The target is a putative pterin-4-alpha-carbinolamine dehydratase from Agromyces.

Target sequence: MAGGPAGEQHGRMDRHTLLSREDVATDLEGSGFRHDGERLTAEFRTADFASAVRLLDTVAVEADSMNHHPDVHLGWGRIEFDLLSHDVGGVTARDVALARRIGEIASEQGAAVG

Starting antibody Fv, with heavy (HC) and light (LC) chains each numbered sequentially: VH: QVQLQESGPGLVKPSETLSLTCTVSGFSSGGGRSHWVRQAPGKGLEWLGVINPNGNTHYNTPFTSRLTISVDTSKNQFSLKLSSVTAADTAVYYCARSFLFALAHWGQGTLVTVSS VL: EIVLTQSPDFQSVTPKEKVTITCRASQSIFTDLHWYQQKPDQSPKLLIKHASRLQSGIPSRFSGSGSGTDFTLTINSLEAEDAATYYCQQSLSRRYTFGQGTKLEIK

Predicted starting complex, target first:
């Protein structure tokens, strides 16, 4: 669908453009996320279950702010995130932007990349 | 409250290496990332690069061949080395700390003049 | 490279007036946009993070808005101490960039 303000035309194309592993490698460097061919995935290790829940709570604020949300798998001392733009069936710039925020939050809370 | 203070020589000769240290105190040691930003006299802000807690760095494209940022966690310090300087490198150099990508804490800045 | 263009470059302002500064990004940066104030001979100070979130300790007369490519910093009732240069900065890219600055002077 074409549309949006003229000042956002480039951004709309970015929101719908599927990004390959090569397209995102530099931006994801250090974030804990990788592109697996279909989606962005990351696993973080935390001190306990409560710490994993606290990390998720912080991520939820950013996800709601961006109106873009990960799928999450949560266990004792571990949290996994999966990012995909369901409307286009692949990884877009919005997934990368959220992945970088999640990785930064994880780093700031002392979670180790798993 | 996090505090940052730059230190180092204020005068550097052309072709030599500019070397600065930022001391971080008041302490929230594990949370943020450490940056260097500079500002030439009368000009705007220019981001130079960042170092992560694990020691990994990312430099602004024009500086990739001349810039080294390093960290000494035992001293709560991180540093800047910029090699082969010219008069164009004369600027106020700031260290800063970011949280969720926003540069929340800044040093006072130190003027470095490149001159014979 | 993501280019940020601020407008205006300069503005002479009167205390108690509402002042608006804009920042336009060369591509969508979602809400990865932050505002700084720099007074003469001082280091920059973070005012607004992530387009609209007021930094702790910053007066409520400052606010930010926008997403995508067009962003606005607003000072609702200017005070004399607000005379400064204001910069926007994007963090969508690992390579941070700043706008060129907007200088506010008191009439």
């Amino acid at each position: 669908m074409a549309g949006g303000p003229a000042g956002e035309q480039h951004g709309r194309m970015d929101r719908h453009t599927l990004l390959s592993r090569e397209d995102v490698a530099t931006d994801l460097e250090g974030s804990g996320f990788r592109h697996d061919g279909e989606r962005l995935t990351a696993e973080f290790r935390t001190a306990d279950f409560a710490s994993a829940v606290r990390l998720l709570d912080t991520v939820a604020v950013e996800a709601d702010s961006m109106n873009h949300h990960p799928d999450v798998h949560l266990g004792w001392g571990r949290i996994e995130f999966d990012l995909l733009s369901h409307d286009v069936g692949g990884v877009t710039a919005r997934d990368v932007a959220l992945a970088r925020r999640i990785g930064e939050i994880a780093s700031e809370q002392g979670a180790a990349v798993g | 409250q996090v505090q940052l203070q730059e230190s180092g020589p204020g005068l550097v000769k052309p072709s030599e290496t500019l070397s600065l240290t930022c001391t971080v105190s008041g302490f929230s040691s594990g949370g943020g990332r450490s940056h260097w930003v500079r500002q030439a006299p009368g000009k705007g802000l220019e981001w130079l690069g960042v170092i992560n807690p694990n020691g990994n760095t990312h430099y602004n494209t024009p500086f990739t061949s001349r810039l080294t940022i390093s960290v000494d966690t035992s001293k709560n310090q991180f540093s800047l080395k910029l090699s082969s300087v010219t008069a164009a490198d004369t600027a106020v150099y700031y260290c800063a700390r970011s949280f969720l990508f926003a540069l929340a804490h800044w040093g006072q800045g130190t003027l470095v003049t490149v001159s014979s | 490279e993501i280019v940020l263009t601020q407008s205006p470059d300069f503005q002479s302002v009167t205390p108690k007036e509402k002042v608006t500064i804009t920042c336009r990004a060369s591509q969508s940066i979602f809400t990865d946009l932050h505002w700084y104030q720099q007074k003469p001979d001082q280091s920059p100070k973070l005012l607004i993070k992530h387009a609209s979130r007021l930094q702790s300790g910053i007066p409520s007369r400052f606010s930010g808005s926008g997403s995508g490519t067009d962003f606005t910093l607003t000072i609702n009732s200017l005070e004399a101490e607000d005379a400064a240069t204001y910069y926007c900065q994007q963090s969508l890219s690992r390579r941070y960039t700043f706008g060129q600055g907007t200088k506010l002077e008191i009439k």

All structures and outcomes here are computed rather than measured, so real binding may differ.

## Trial 1: HC 56 and 99

The swaps are HC N56S, where the asparagine has no stable contact, and HC F99E, where the phenylalanine grazes target E108. The modelled interface improves, and this becomes the current lead. The contacts stay the same and do not explain the gain.

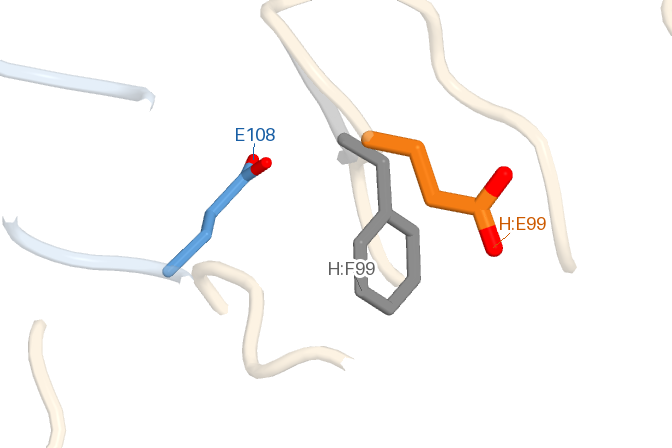
HC F99E near target E108, with the old side chain gray, the new one orange and the target blue. In every panel, a dashed line is a polar contact in that particular model; the text follows the consensus of the predictions, so the two can differ.

## Trial 2: HC 31, 32 and LC 53

HC G31A and G32D replace glycines with little or no contact. LC R53E reverses a charge that pairs with target E62, in a side chain hydrogen-bonded to S65. The variant ranks far lower and cannot be placed reliably. Repulsion from target E62 is plausible, though the glycine swaps may contribute.

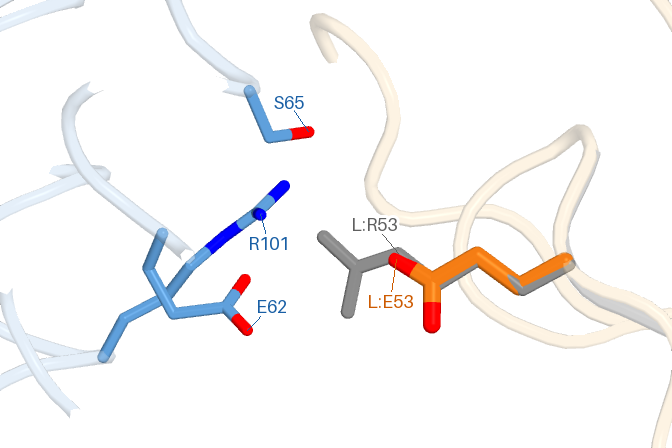
LC R53E laid onto the earlier pose, with target E62, S65 and R101.

## Trial 3: HC 33, 100 and LC 32, 91

HC R33Y and LC D32R replace the salt-bridge partners of target E104 and R101, respectively. HC L100N alters a leucine lying against target E62, R101 and E104, and LC S91D a serine whose backbone bonds to target R100. The calculation strongly disfavors the set, giving no dependable pose. Placing arginine beside target R101 is one likely cost.

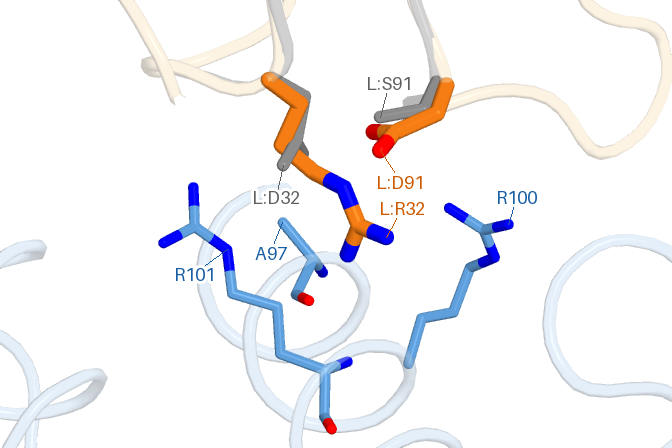
LC D32R and S91D overlaid on the earlier pose, with target R100 and R101.

## Trial 4: HC 33 and LC 30, 94

HC R33K changes the partner of target E104, and LC F30L a ring resting on target A93, R94 and A97. LC R94N replaces an arginine bonded to target T26 and E29. Together they are predicted to be harmless, and the current lead stays. Lysine keeps the salt bridge, while asparagine hydrogen-bonds to target R100 and the T26 and E29 backbone, perhaps offsetting leucine's lighter contact.

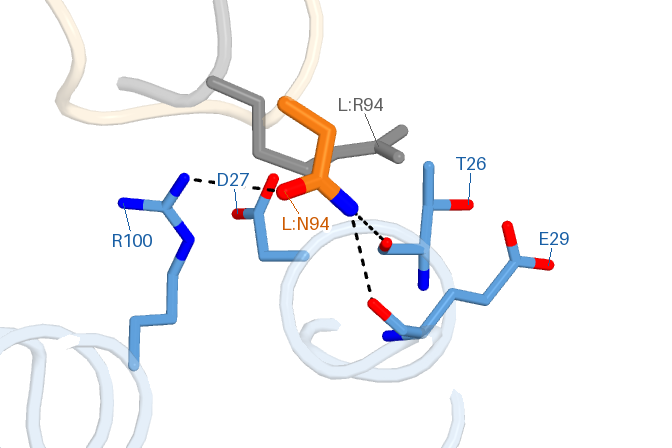
LC R94N with target T26, E29 and R100.

## Trial 5: HC 98, 100, 101 and LC 31

HC L100Y and F101V alter the packing around target R101 and E104, and HC S98T a glancing contact nearby. LC T31K replaces a hydrogen-bond partner of target R101. The design ranks far lower, with no trustworthy placement. Tyrosine may crowd the site, or lysine may repel the target arginine.

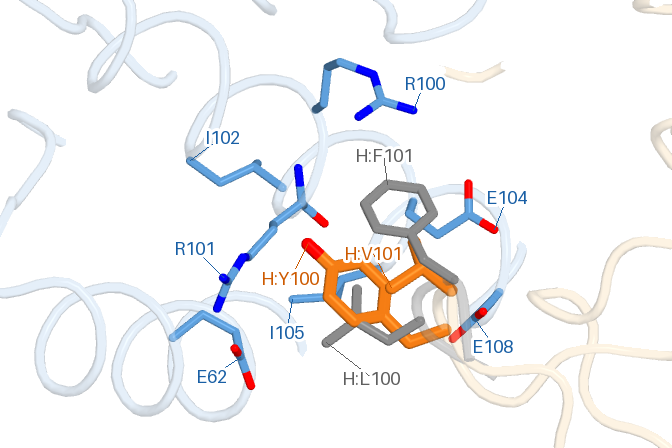
HC L100Y and F101V on the earlier pose, with target E62, R101 and E104.

## Trial 6: LC 91 and 94

LC S91N changes a residue whose backbone bonds to target R100, and LC R94L the arginine holding target T26 and E29. The modelled interface deteriorates sharply. The backbone bond survives, while leucine rests on target T26 and D27 without the salt bridge. Lost polar contacts or a poorly fitting asparagine could be responsible.

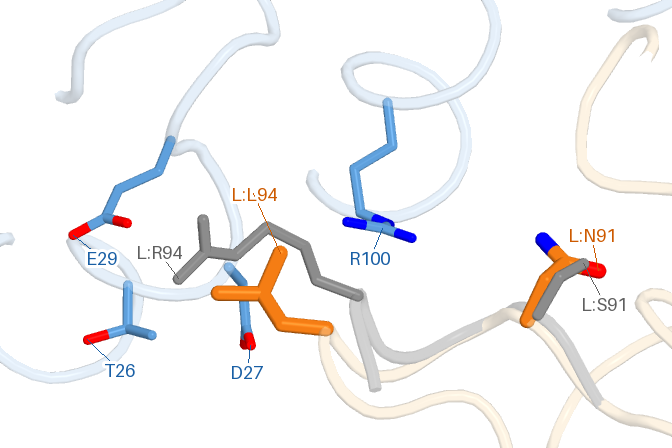
LC R94L and S91N with target T26, D27, E29 and R100.

## Trial 7: HC 30 and LC 92–94

LC L92S, S93M and R94S rewrite the stretch facing target R100, T26 and E29, while HC G30A replaces a glycine skimming target E108. The set is predicted to be very harmful. LC S92 and M93 make backbone bonds to target R100, but LC S94 hardly reaches the target. The loop may lose both contact and its preferred shape.

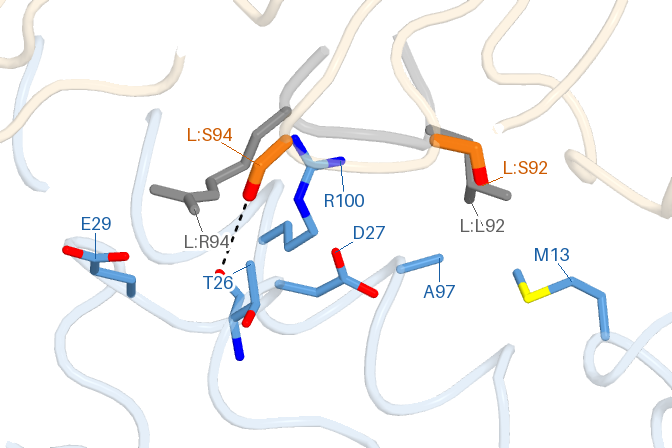
LC R94S and L92S with target T26, E29 and R100.

## Trial 8: HC 32, 33 and LC 30, 92

HC G32Y enlarges a residue without steady contact, and HC R33S replaces the partner of target E104. LC F30L and L92F alter contacts around target A97 and R100, respectively. The ranking hardly moves, so the current lead stays. In a shifted pose, tyrosine lies against target E108, possibly compensating for the lost E104 salt bridge.

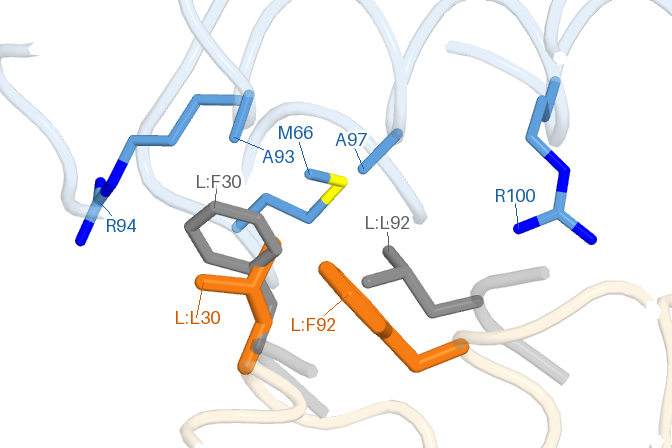
LC F30L and L92F with target M66, A97 and R100.

## Trial 9: LC 28 and 30

LC S28L replaces a serine with no lasting contact, and LC F30W enlarges the ring on target A93, R94 and A97. The pair is strongly disfavored by the calculation. Leucine reaches target M13 and tryptophan trades A97 for R15, while LC R94 loses target T26. The added bulk may displace the light chain.

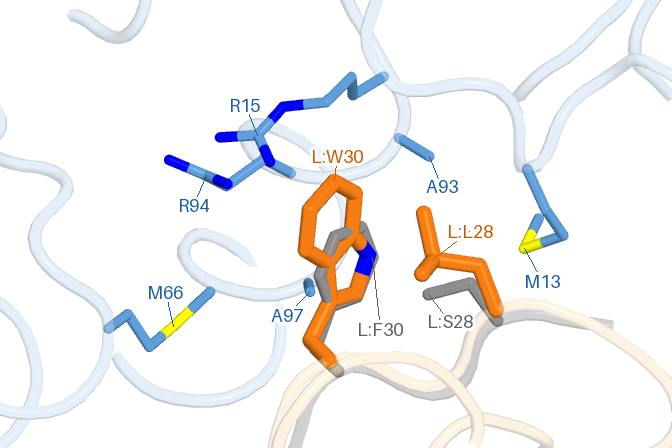
LC F30W and S28L with target M13, R15, A93 and R94.

## Trial 10: HC 31, 33, 101 and LC 94

HC G31S changes a glycine brushing target E108, HC R33Q and F101L alter residues against target E104, and LC R94Q replaces the partner of target E29. The variant ranks lower. Serine hydrogen-bonds to target S107 and E108, leucine keeps the packing, and both glutamines form hydrogen bonds. These may not repay the loss of the arginines' salt bridges.

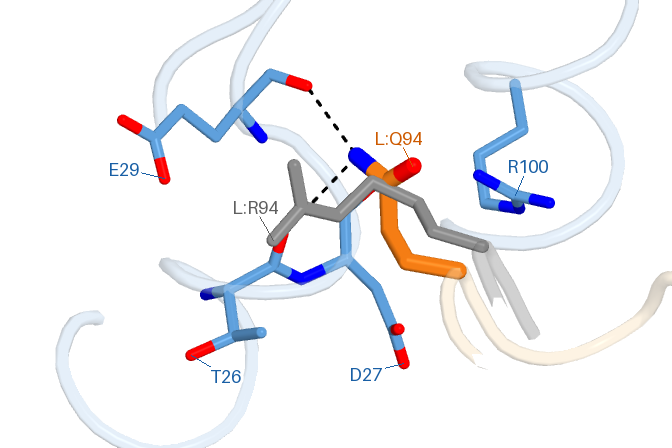
LC R94Q with target T26, D27 and E29.

## Trial 11: HC 32, 100 and 101

HC G32Y adds a ring at a position without steady contact. HC L100I and F101L reshape the residues covering target R101 and E104. The calculation favors this design, making it the current lead. Tyrosine meets target E108, isoleucine lies against R101 and I105, and leucine gains a backbone bond to E104. LC H50 also engages target R101. A closer fit along the helix seems likely, though no swap is isolated.

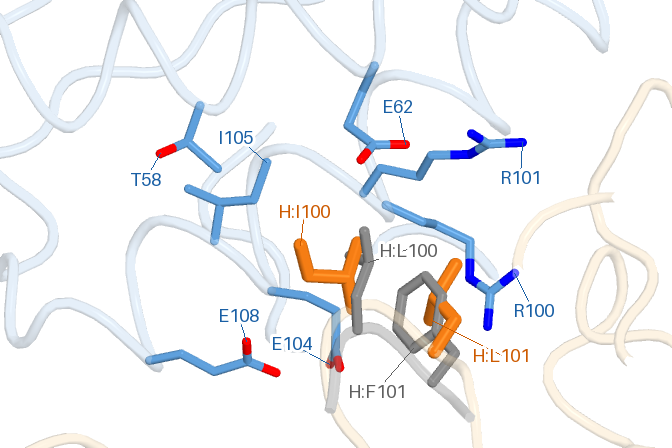
HC L100I and F101L with target R101, E104, I105 and E108.

## Trial 12: HC 99 and LC 50, 92

LC H50W replaces the histidine bonded to target R101. It comes with HC E99H, at a faint contact with target E108, and LC L92S, at a backbone bond to target R100. The design falls far below the current lead, and its pose is uncertain. Tryptophan may be too large here, although LC L92S also features in the poorly ranked trial 7.

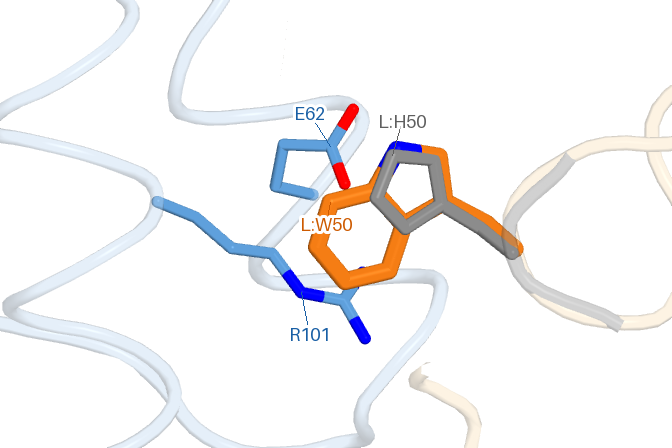
LC H50W superimposed on the earlier pose, with target E62 and R101.

## Trial 13: HC 101 and LC 91, 93

HC L101R replaces the leucine against target E104. LC S91F and S93G change serines that respectively bond to and graze target R100. The prediction is heavily unfavorable, with no reliable pose. Extra charge and bulk near target R100 and R101 probably fit badly, and glycine may loosen the loop.

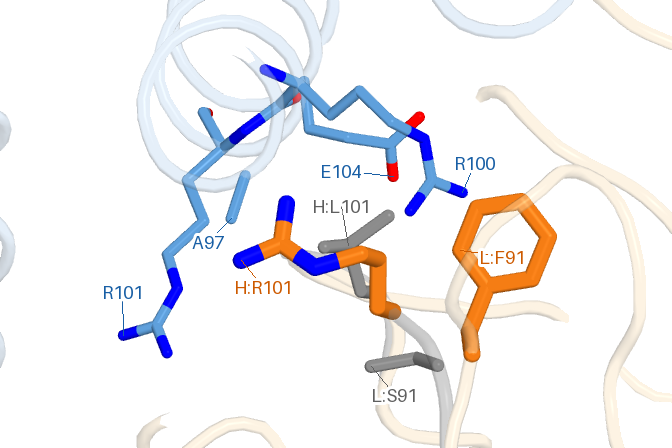
HC L101R and LC S91F on the earlier pose, with target R100, R101 and E104.

## Trial 14: HC 30, 33 and LC 30, 94

HC G30S alters a glycine skimming target S107, E108 and G110, and LC F30L the ring over target A93. HC R33S and LC R94N replace the salt-bridge partners of target E104 and E29. The variant ranks far lower and has no convincing placement. All but HC G30S have appeared in harmless sets, so that swap or the new combination may be responsible.

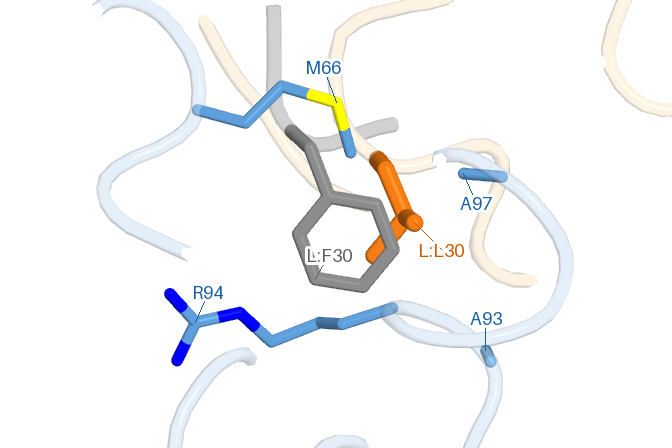
LC F30L with target M66, A93, R94 and A97.

## Trial 15: HC 31 and LC 94

HC G31N replaces a glycine whose backbone now bonds to target S107 and E108, and LC R94L the arginine at target T26 and E29. The predicted effect is neutral, and neither is kept. Asparagine preserves the backbone bonds, while leucine settles against target T26 and D27. That salt bridge seems dispensable here, casting suspicion on LC S91N in trial 6, although the backgrounds differ.

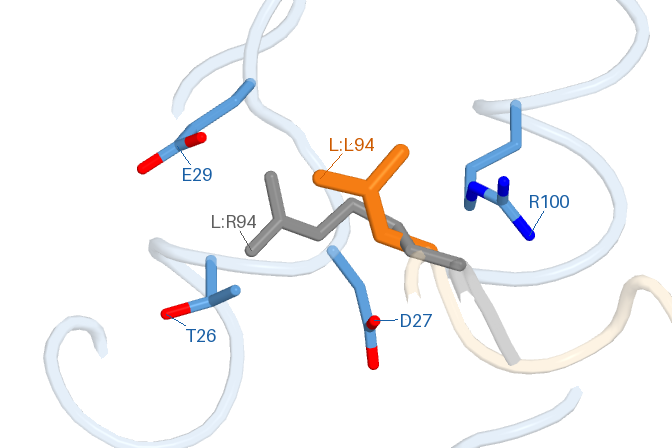
LC R94L with target T26, D27 and E29.

## Trial 16: HC 31, 98 and 101

HC G31Y enlarges the glycine bonded to target S107 and E108. HC S98K and L101H change residues that respectively brush and press against target E104. The calculation strongly disfavors the result and leaves its pose unresolved. Larger side chains may crowd the helix, but the cause cannot be assigned.

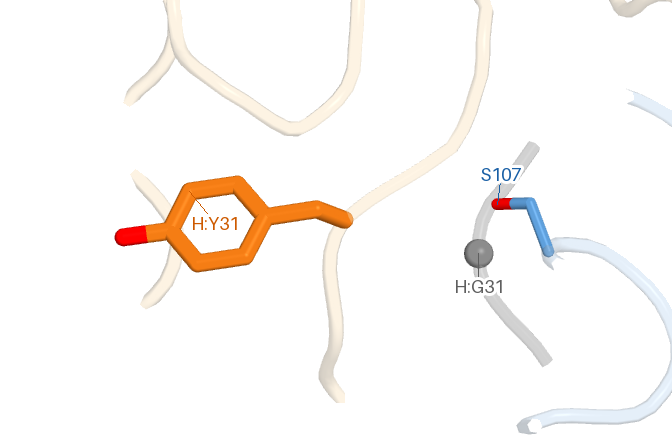
HC G31Y laid over the earlier pose, with target S107.

## Trial 17: HC 31, 33, 58 and LC 30

HC G31N changes the same glycine, HC R33T the salt-bridge partner of target E104, and HC H58T a residue without stable contact. LC F30L replaces the ring on target A93, R94 and A97. The set is predicted to be helpful and becomes the current lead.

HC T33 only grazes target E104, which gains hydrogen bonds from HC S98 and the HC I100 backbone. HC N31 keeps its backbone bonds, HC N52 meets target G30, and LC L30 rests on target A93 and R94. LC R94 loses its salt bridge. The smaller side chains may let the loops sit closer.

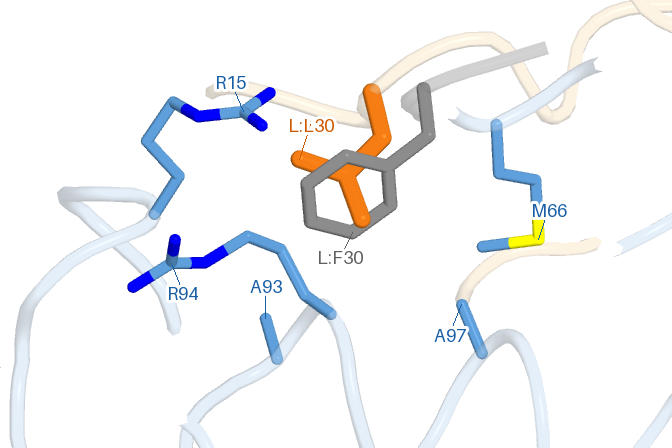
LC F30L with target R15, A93, R94 and A97.

## The resulting design

The best design comes from trial 17 and ranks far above the start, with a confidently predicted interface. It carries HC G31N, G32Y, R33T, N56S, H58T, F99E, L100I and F101L, plus LC F30L.

Final sequence: VH: QVQLQESGPGLVKPSETLSLTCTVSGFSSGNYTSHWVRQAPGKGLEWLGVINPNGSTTYNTPFTSRLTISVDTSKNQFSLKLSSVTAADTAVYYCARSEILALAHWGQGTLVTVSS VL: EIVLTQSPDFQSVTPKEKVTITCRASQSILTDLHWYQQKPDQSPKLLIKHASRLQSGIPSRFSGSGSGTDFTLTINSLEAEDAATYYCQQSLSRRYTFGQGTKLEIK

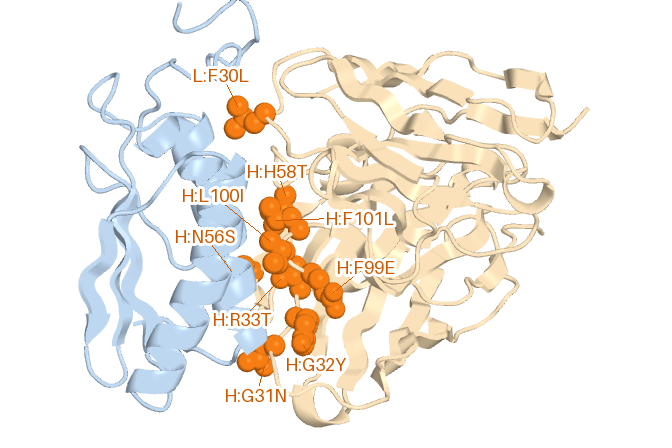
The final complex, with the target pale blue, the binder pale orange and side chains changed from the start as orange spheres.

## What this target wants

The predictions favor medium-sized aliphatic residues, HC I100 and L101, against the target helix from R100 to E108. Further along, HC S98 hydrogen-bonds to target E104, HC Y32 covers target E108, and the HC N31 backbone pairs with target S107 and E108.

Favored designs keep LC T31, D32 and H50 around target R101, a positive LC R53 opposite target E62, and backbone bonds from LC S91 and L92 to target R100. Leucine or phenylalanine suits LC 30. The salt bridges from HC 33 and LC 94 appear optional, although sets making both residues neutral rank lower.

The calculation disfavors sets with charge reversals at LC 32 or 53, tryptophan at LC 30 or 50, larger residues at LC 91, polar residues at HC 100 or 101, or replacement of HC G30. Every trial combines swaps, so these preferences for single positions remain inferences.